# Reading substitutions in a minibinder against a DUF3168 domain-containing protein

The target, a DUF3168 domain-containing protein: MRACSKSRPAKPYLVERHARKGGPIMTSAAAELQRAIHATLTGAEDVVRLLGGPHVHDMAPERARYPYVTIGRTSVYDWSTSDDAGTEHLVTLHAWSQARGKAECQAVLEAAGKALEGFSPDLEGHRVVGFFREFAEVNYDPEMQLQHGLMRFRALVEEQAETV

The starting minibinder, 85 residues long: QFLFDLLRRRLTAEEAFEVVEEFLKENGLEDLIEKLRAILEELGRQGSLRAIYETMEKNLKEVPPEERQQLLSILFEAVREARKQ

In silico complex, binder last:
Amino acid sequence: MRACSKSRPAKPYLVERHARKGGPIMTSAAAELQRAIHATLTGAEDVVRLLGGPHVHDMAPERARYPYVTIGRTSVYDWSTSDDAGTEHLVTLHAWSQARGKAECQAVLEAAGKALEGFSPDLEGHRVVGFFREFAEVNYDPEMQLQHGLMRFRALVEEQAETV
Amino acid sequence: QFLFDLLRRRLTAEEAFEVVEEFLKENGLEDLIEKLRAILEELGRQGSLRAIYETMEKNLKEVPPEERQQLLSILFEAVREARKQ
């Protein structure tokens, strides 16, 4: 007997998932954080209005509609204390715009930053203790002919294993 | 603006604390320097990342929100880098 050959490893972690043998799915702090950031941005009226829809992705879409945002590289570092295991995450947001000037891209970054003010999501098995905006910038990419916005955040996460 | 430029480059723990001290001095907040050092030195005694963060944020309440976030980011990176030694 041959197994089914189209095991798609690309589960859609943007919204759901789950399952398994009798217990809940365990996920990493980085995956939970990305999901919460995505939900926050797509749930923010100002962000969705500026993008013309919920165009927030975990990787560049093949047929992009501009402007759009991607949730980019996350670097994870140990930040455990005497009482608790913890991690530190560097999360980058990218905004892409076809506008001739920086204004559209800058507005998208500002709306995204505002949507993430006070960001304190419920994470499965983890708790966000702090979430800091580090910097933002917009530069024109002449090869792609796009305005590229970049905004970096730092998240402090306590690791709290869920039972089950 | 000044903190933005520093956040773009990697800082050693000493450089990070010097940046924070300079910023606080220039803004009339020199009294916070010793408080922040004491909080960071008690990291293991308090034992909770949440408690450390909340105590630091409370003591930086007089700093405008944008700069406060930048200072916190610099300080937590500096402590992490110092702990690698």
């Amino acid at each position: 007997m041959r197994a089914c050959s189209k095991s798609r490893p690309a589960k859609p972690y943007l919204v759901e998932r789950h399952a398994r043998k009798g217990g809940p799915i365990m996920t990493s702090a980085a995956a939970e954080l990305q999901r919460a950031i995505h939900a926050t941005l797509t749930g923010a009226e100002d962000v969705v209005r500026l993008l013309g829809g919920p165009h927030v992705h975990d990787m560049a879409p093949e047929r992009a509609r501009y402007p759009y945002v991607t949730i980019g590289r996350t670097s994870v570092y140990d930040w455990s204390t005497s009482d608790d295991a913890g991690t530190e995450h560097l999360v980058t947001l990218h905004a892409w715009s076809q506008a001739r000037g920086k204004a559209e891209c800058q507005a998208v970054l500002e709306a995204a930053g505002k949507a993430l003010e006070g960001f304190s999501p419920d994470l499965e098995g983890h708790r966000v203790v702090g979430f800091f905006r580090e910097f933002a910038e917009v530069n024109y990419d002449p090869e792609m002919q796009l305005q590229h916005g970049l905004m970096r955040f730092r998240a402090l996460v306590e690791e709290q294993a869920e039972t089950v | 603006q000044f903190l933005f430029d520093l956040l773009r480059r990697r800082l050693t723990a000493e450089e990070a604390f010097e940046v924070v001290e300079e910023f606080l001095k220039e803004n009339g907040l020199e009294d916070l320097i010793e408080k922040l050092r004491a909080i960071l030195e008690e990291l293991g005694r308090q034992g909770s990342l949440r408690a450390i963060y909340e105590t630091m944020e409370k003591n930086l309440k007089e700093v405008p929100p944008e700069e406060r976030q930048q200072l916190l980011s610099i300080l937590f990176e500096a402590v992490r880098e110092a702990r690698k030694q």

The site lies mostly on the target's strands, where hydrophobic V129, F132, F135 and L156 mix with charged E88, E134, E137 and R154. A target loop adds W79, T81 and D84. The binder faces this surface with helices 1, 4 and 5 and the loop before helix 4.

All structures and changes in binding described here are computed, not measured. Each mutant is made from the running best, initially the starting design, and compared with it.

## Mutant 1: L to F at position 49, R to A at position 50

This mutant is less likely to bind, by the model. In the starting design's helix 4, L49 rests against target W79, V129, L156 and E158, while binder R50 touches target V129 near the similarly charged R127. The mutant cannot be placed reliably, so its contacts offer no explanation. The starting design stays.

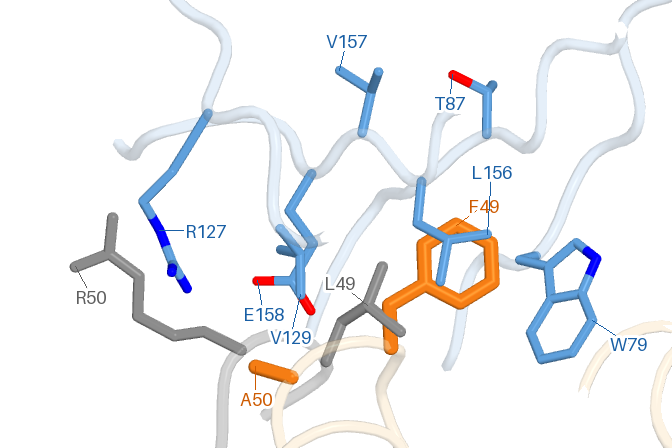
L to F at position 49 and R to A at position 50, with old side chains gray, new ones orange, and target residues including W79, V129 and L156 blue. In every panel, a dashed line is a polar contact in that particular model; a bond that most other predictions lack is treated as absent in the text.

## Mutant 2: F to E at position 4, R to K at position 8, E to I at position 77

The result is expected to be a much stronger binder. On helix 1, E4 keeps the contact with target F135, although it sits near negatively charged E137. Binder K8 preserves the salt bridge to E137 and also meets F135. On helix 5, I77 trades a salt bridge with target R154 for packing against it, and binder Q70 gains packing and a backbone hydrogen bond with target E134.

The added packing may outweigh the less favorable charges, but no substitution can be credited alone. All three carry forward.

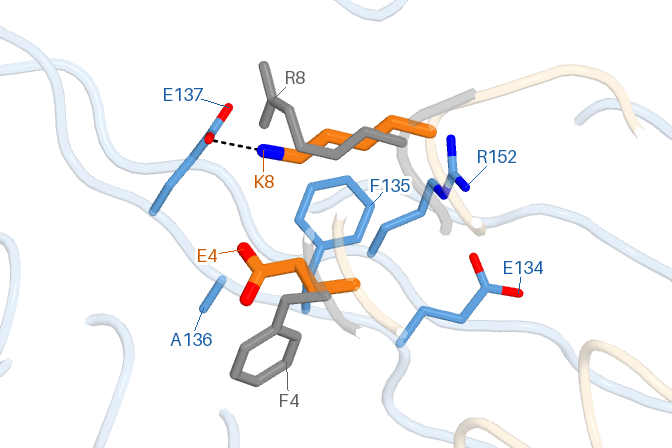
R to K at position 8 and F to E at position 4, beside target E134, F135 and E137.

## Mutant 3: Q to G at position 46, L to Q at position 49, Q to M at position 69

By the model, binding is about as likely as before. Binder position 46 only grazes the target either way. Binder Q49 still lies against target W79 and L156 and hydrogen-bonds to the T87 backbone. Binder M69 keeps target F132 but replaces a hydrogen bond to R133 with packing. Hydrogen bonds from binder G47, F76 and R83 disappear, while S48 gains contact with target D84. Gains and losses may cancel, and the running best is unchanged.

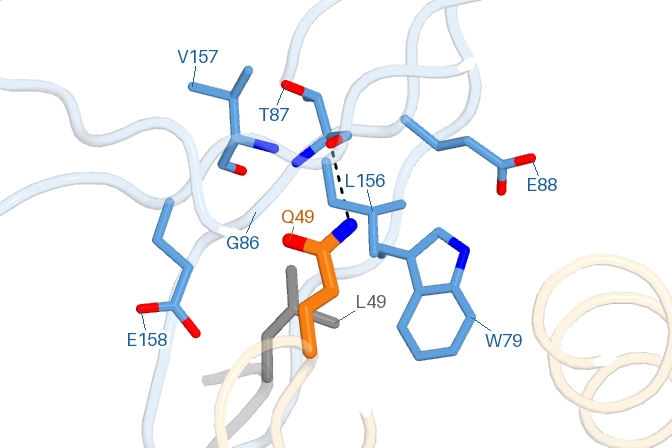
L to Q at position 49, with target W79, T87 and L156.

## Mutant 4: Y to N at position 53, Q to E at position 69, V to I at position 79

Together these make the design more likely to bind, by the model. Binder Y53 lies across target V129, G130 and F132, whereas the smaller N53 hydrogen-bonds to the V129 backbone. Binder E69 retains the contacts with target F132 and R133, and binder I79 stays against target W79. An amide suits an exposed backbone, and isoleucine offers more nonpolar surface than valine, so either might help. All three join the running best.

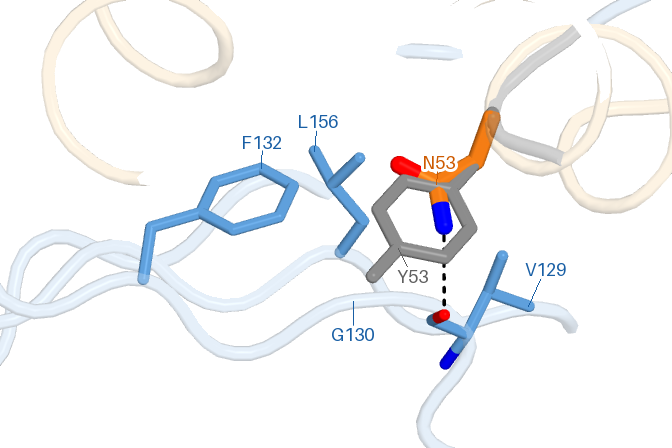
Y to N at position 53, near target V129, G130 and F132.

## Mutant 5: L to T at position 49, L to S at position 72, F to W at position 76

A much weaker binder is expected. Binder T49 touches target V129 and L156 but gives up W79. Binder S72 still meets target F132, with less hydrophobic surface to offer. Binder W76 keeps the phenylalanine's packing partners but loses its backbone hydrogen bond to target W79. Poorer coverage of the target's aromatic rings is a plausible cause, and nothing is kept.

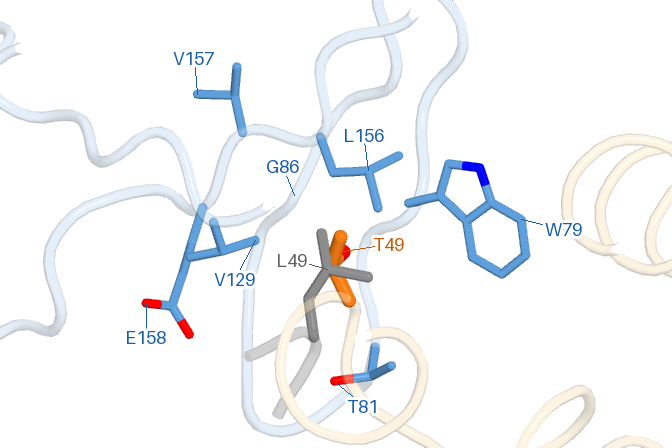
L to T at position 49, among target W79, V129 and L156.

## Mutant 6: F to V at position 76, R to E at position 80

The model makes this pair far less likely to bind. Binder V76 touches target W79 and L156 but no longer reaches F132. Binder R80 lies along target Y77 and W79 and forms a salt bridge with E88, while E80 keeps only the W79 packing and brings a negative charge near E88. Lost packing and repulsion could both contribute. The pair is dropped.

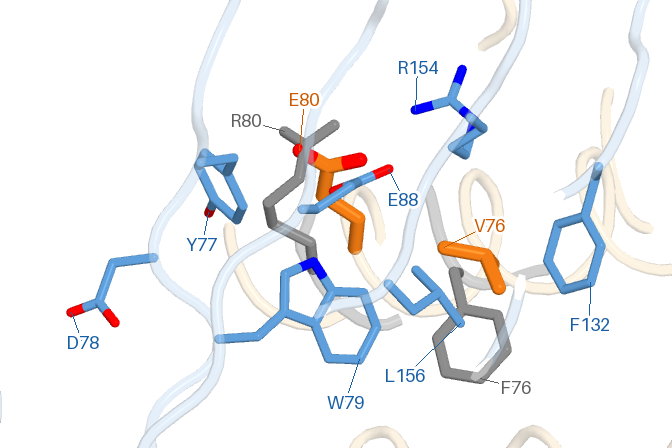
R to E at position 80 and F to V at position 76, with target W79, E88 and F132.

## Mutant 7: I to N at position 52, L to D at position 72, R to H at position 80

This combination is expected to bind much more weakly and is set aside. In the running best, I52 skims target W79 and T81, L72 covers target F132, and R80 pairs with target E88. The mutant's placement is uncertain, so a charge beside F132 and a lost salt bridge are only possible explanations.

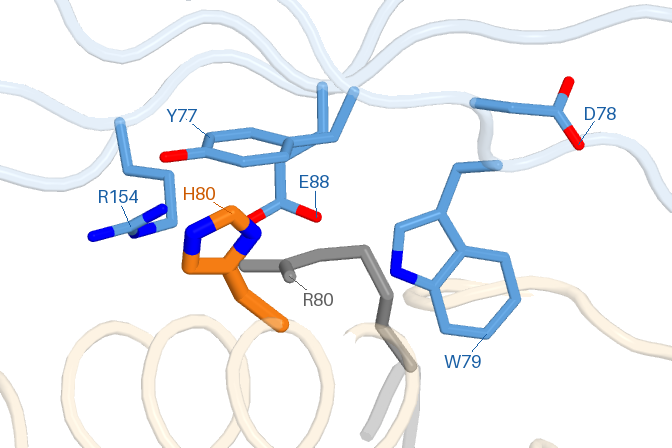
R to H at position 80, laid onto the earlier design's pose near target Y77, W79 and E88.

## Mutant 8: G to S at position 47, I to M at position 52

Binding becomes far less likely, by the model. Binder S47 keeps glycine's backbone hydrogen bonds to target T81 and D83 and adds a side-chain bond to D83, while binder M52 remains marginal. However, the binder shifts. Its L49 gains target T81 and D84, but its L7 loses target E134, and its K8 loses target F135 and E137. Gains at the loop seem to come at the expense of helix 1. The running best stands.

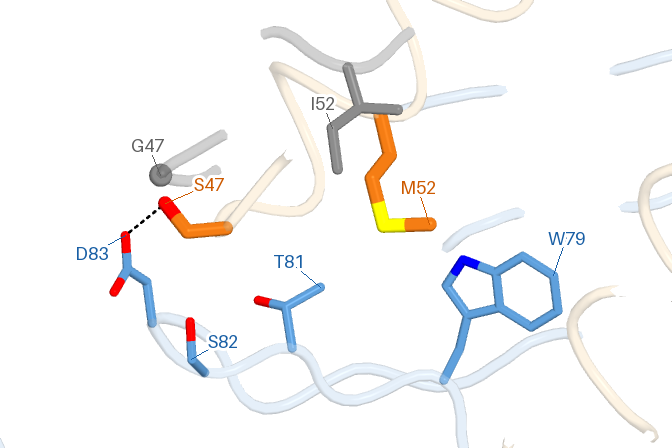
G to S at position 47 and I to M at position 52, beside target W79, T81 and D83.

## Mutant 9: G to H at position 47, F to M at position 76

The expected outcome is a much weaker binder. Beforehand, binder G47 bonds to the target loop through its backbone, and F76 spans target W79, F132 and L156. No dependable arrangement emerges for the mutant. Losing glycine's flexibility or the aromatic ring could matter, and neither substitution is retained.

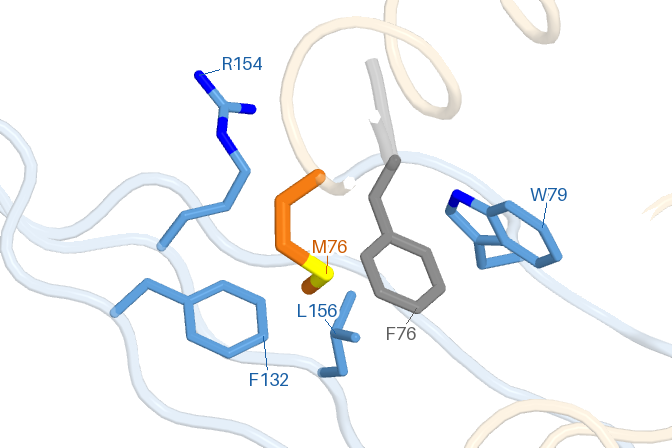
F to M at position 76, laid onto the earlier design's pose with target W79, F132 and L156.

## Mutant 10: Q to G at position 46, L to M at position 49

By the model, this mutant is far less likely to bind, and it is discarded. Binder Q46 has no stable partner, whereas L49 sits against target W79 and L156. The new contacts cannot be established. Since G46 is tolerated in mutant 3, suspicion falls on methionine, although the surrounding sequence differs.

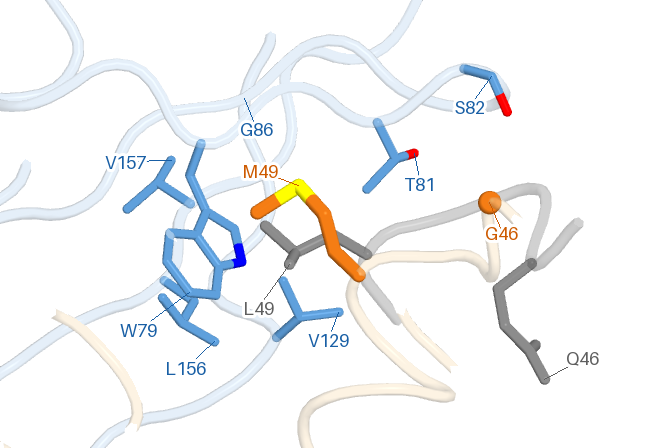
L to M at position 49 and Q to G at position 46, near target W79, S82 and L156.

## Mutant 11: E to M at position 69, R to I at position 80

These substitutions are expected to give a much weaker binder. Binder M69 exchanges the hydrogen bond to target R133 for packing, and I80 keeps target W79 but loses Y77 and E88. Binder L49 also leaves target L156, and binder F76 and I79 stop packing against target W79. Because M69 is tolerated in mutant 3, losing the arginine seems the likelier cause. Neither carries forward.

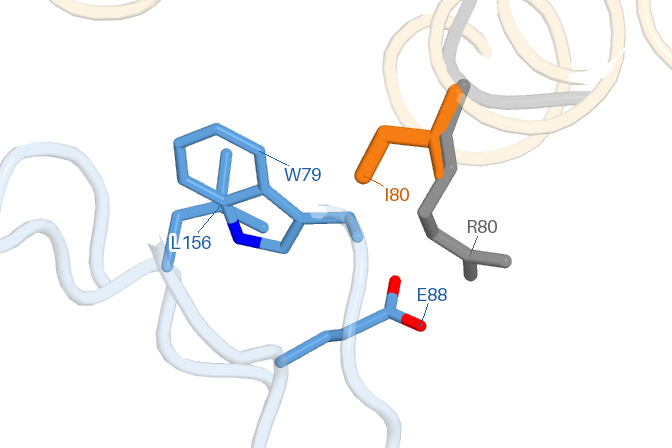
R to I at position 80, with the old binder laid onto the new pose beside target W79, E88 and L156.

## Mutant 12: L to V at position 49, E to H at position 69

The model finds binding far less likely here. The shorter binder V49 keeps target W79 but loses L156 and the backbone bond to E158. Binder H69 stays on target F132 without the hydrogen bond to R133. The binder also moves, and its R80 stops packing against target E88. Valine may lack the necessary reach, though histidine could share the blame. The running best remains.

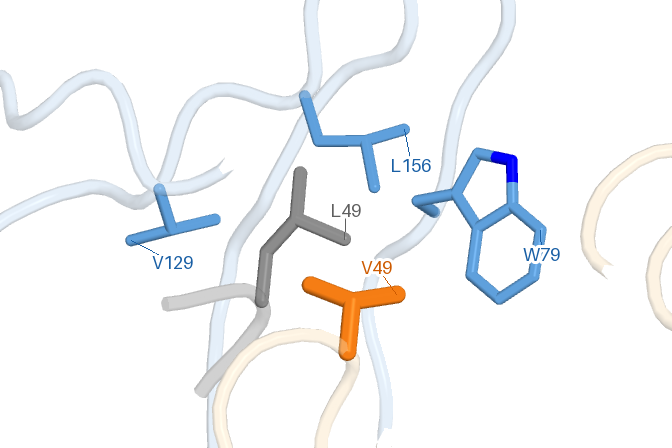
L to V at position 49, with the old binder laid onto the new pose near target W79, V129 and L156.

## Mutant 13: L to K at position 49, R to I at position 50, E to R at position 69

This design is expected to be a far weaker binder and is not kept. In the running best, L49 meets target W79 and L156, R50 meets target R127 and V129, and E69 bonds to the target R133 backbone. New positive charges might suit neither the hydrophobic patch nor the vicinity of R133, but without a trustworthy structure this is conjecture.

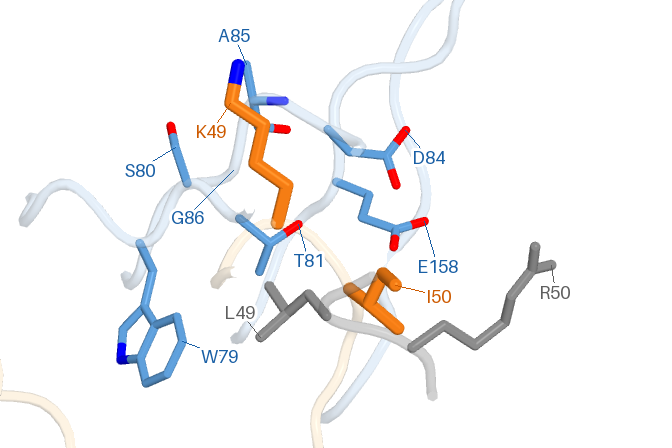
L to K at position 49 and R to I at position 50, laid onto the earlier design's pose by target W79, D84 and E158.

## Mutant 14: I to F at position 52, E to A at position 69

The pair leaves the design much less likely to bind, by the model. Binder I52 only brushes the target, while E69 engages target F132 and the R133 backbone. Alanine's side chain cannot hydrogen-bond, and phenylalanine might crowd its neighbors, but the predicted complex is too uncertain to tell. Both are left behind.

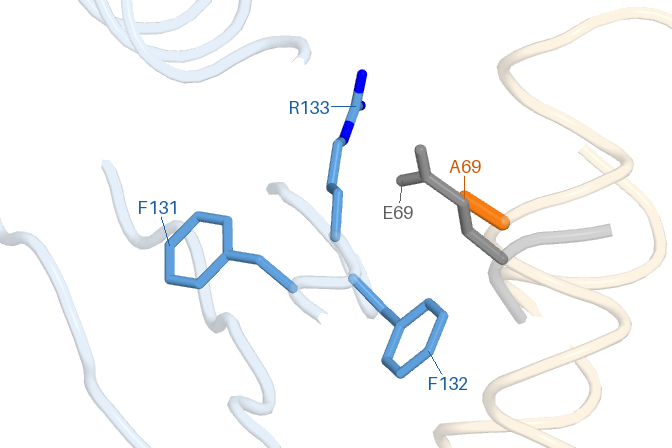
E to A at position 69, with target F131, F132 and R133.

## Mutant 15: L to I at position 49, I to L at position 74

This mutant is expected to be a stronger binder. Binder I49 keeps target W79 and L156 and now also lies against V157 and E158, giving up the backbone hydrogen bond to E158. Isoleucine is leucine's size but branches earlier, which may fit this patch better. Binder position 74 makes no lasting target contact before or after, though an indirect contribution is possible. Both substitutions are kept.

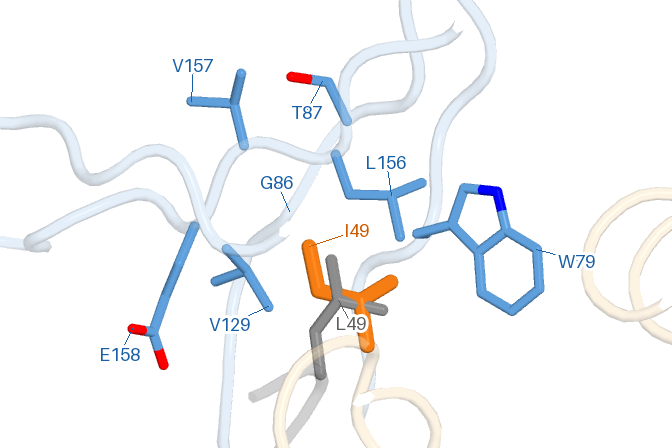
L to I at position 49, among target W79, L156, V157 and E158.

## The overall best design

Mutant 15 is the overall best, combining its substitutions with those of mutants 2 and 4. By the model, it is far more likely to bind than the starting design, and its interface is predicted with confidence.

Its sequence: QFLEDLLKRRLTAEEAFEVVEEFLKENGLEDLIEKLRAILEELGRQGSIRAINETMEKNLKEVPPEEREQLLSLLFIAIREARKQ

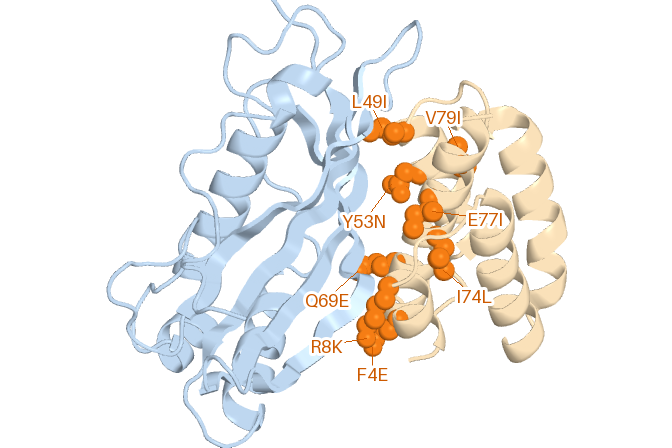
The whole final complex, with the target pale blue, the binder pale orange, and side chains that differ from the start as orange spheres.

## What this target wants from a binder

The predictions favor hydrophobic cover over target W79, F132 and L156, supplied by binder I49, L72, F76 and I79. Shape appears to matter at position 49: isoleucine and leucine feature in the best designs and glutamine is tolerated, while mutants carrying F, T, M, V or K fare worse.

Around that center, they favor specific polar partners. Binder R80 pairs with target E88, while binder N53 and E69 hydrogen-bond to the target backbone at V129 and R133. Binder E4, K8 and I77 arrive together in the largest predicted gain, with helix 1 against target F135 and E137 and a nonpolar side chain against target R154.

The predictions argue against replacing binder G47, F76 or R80, making position 72 small and polar, or gaining loop contacts while loosening helix 1. Every mutant combines substitutions, so these preferences for individual positions remain inferences.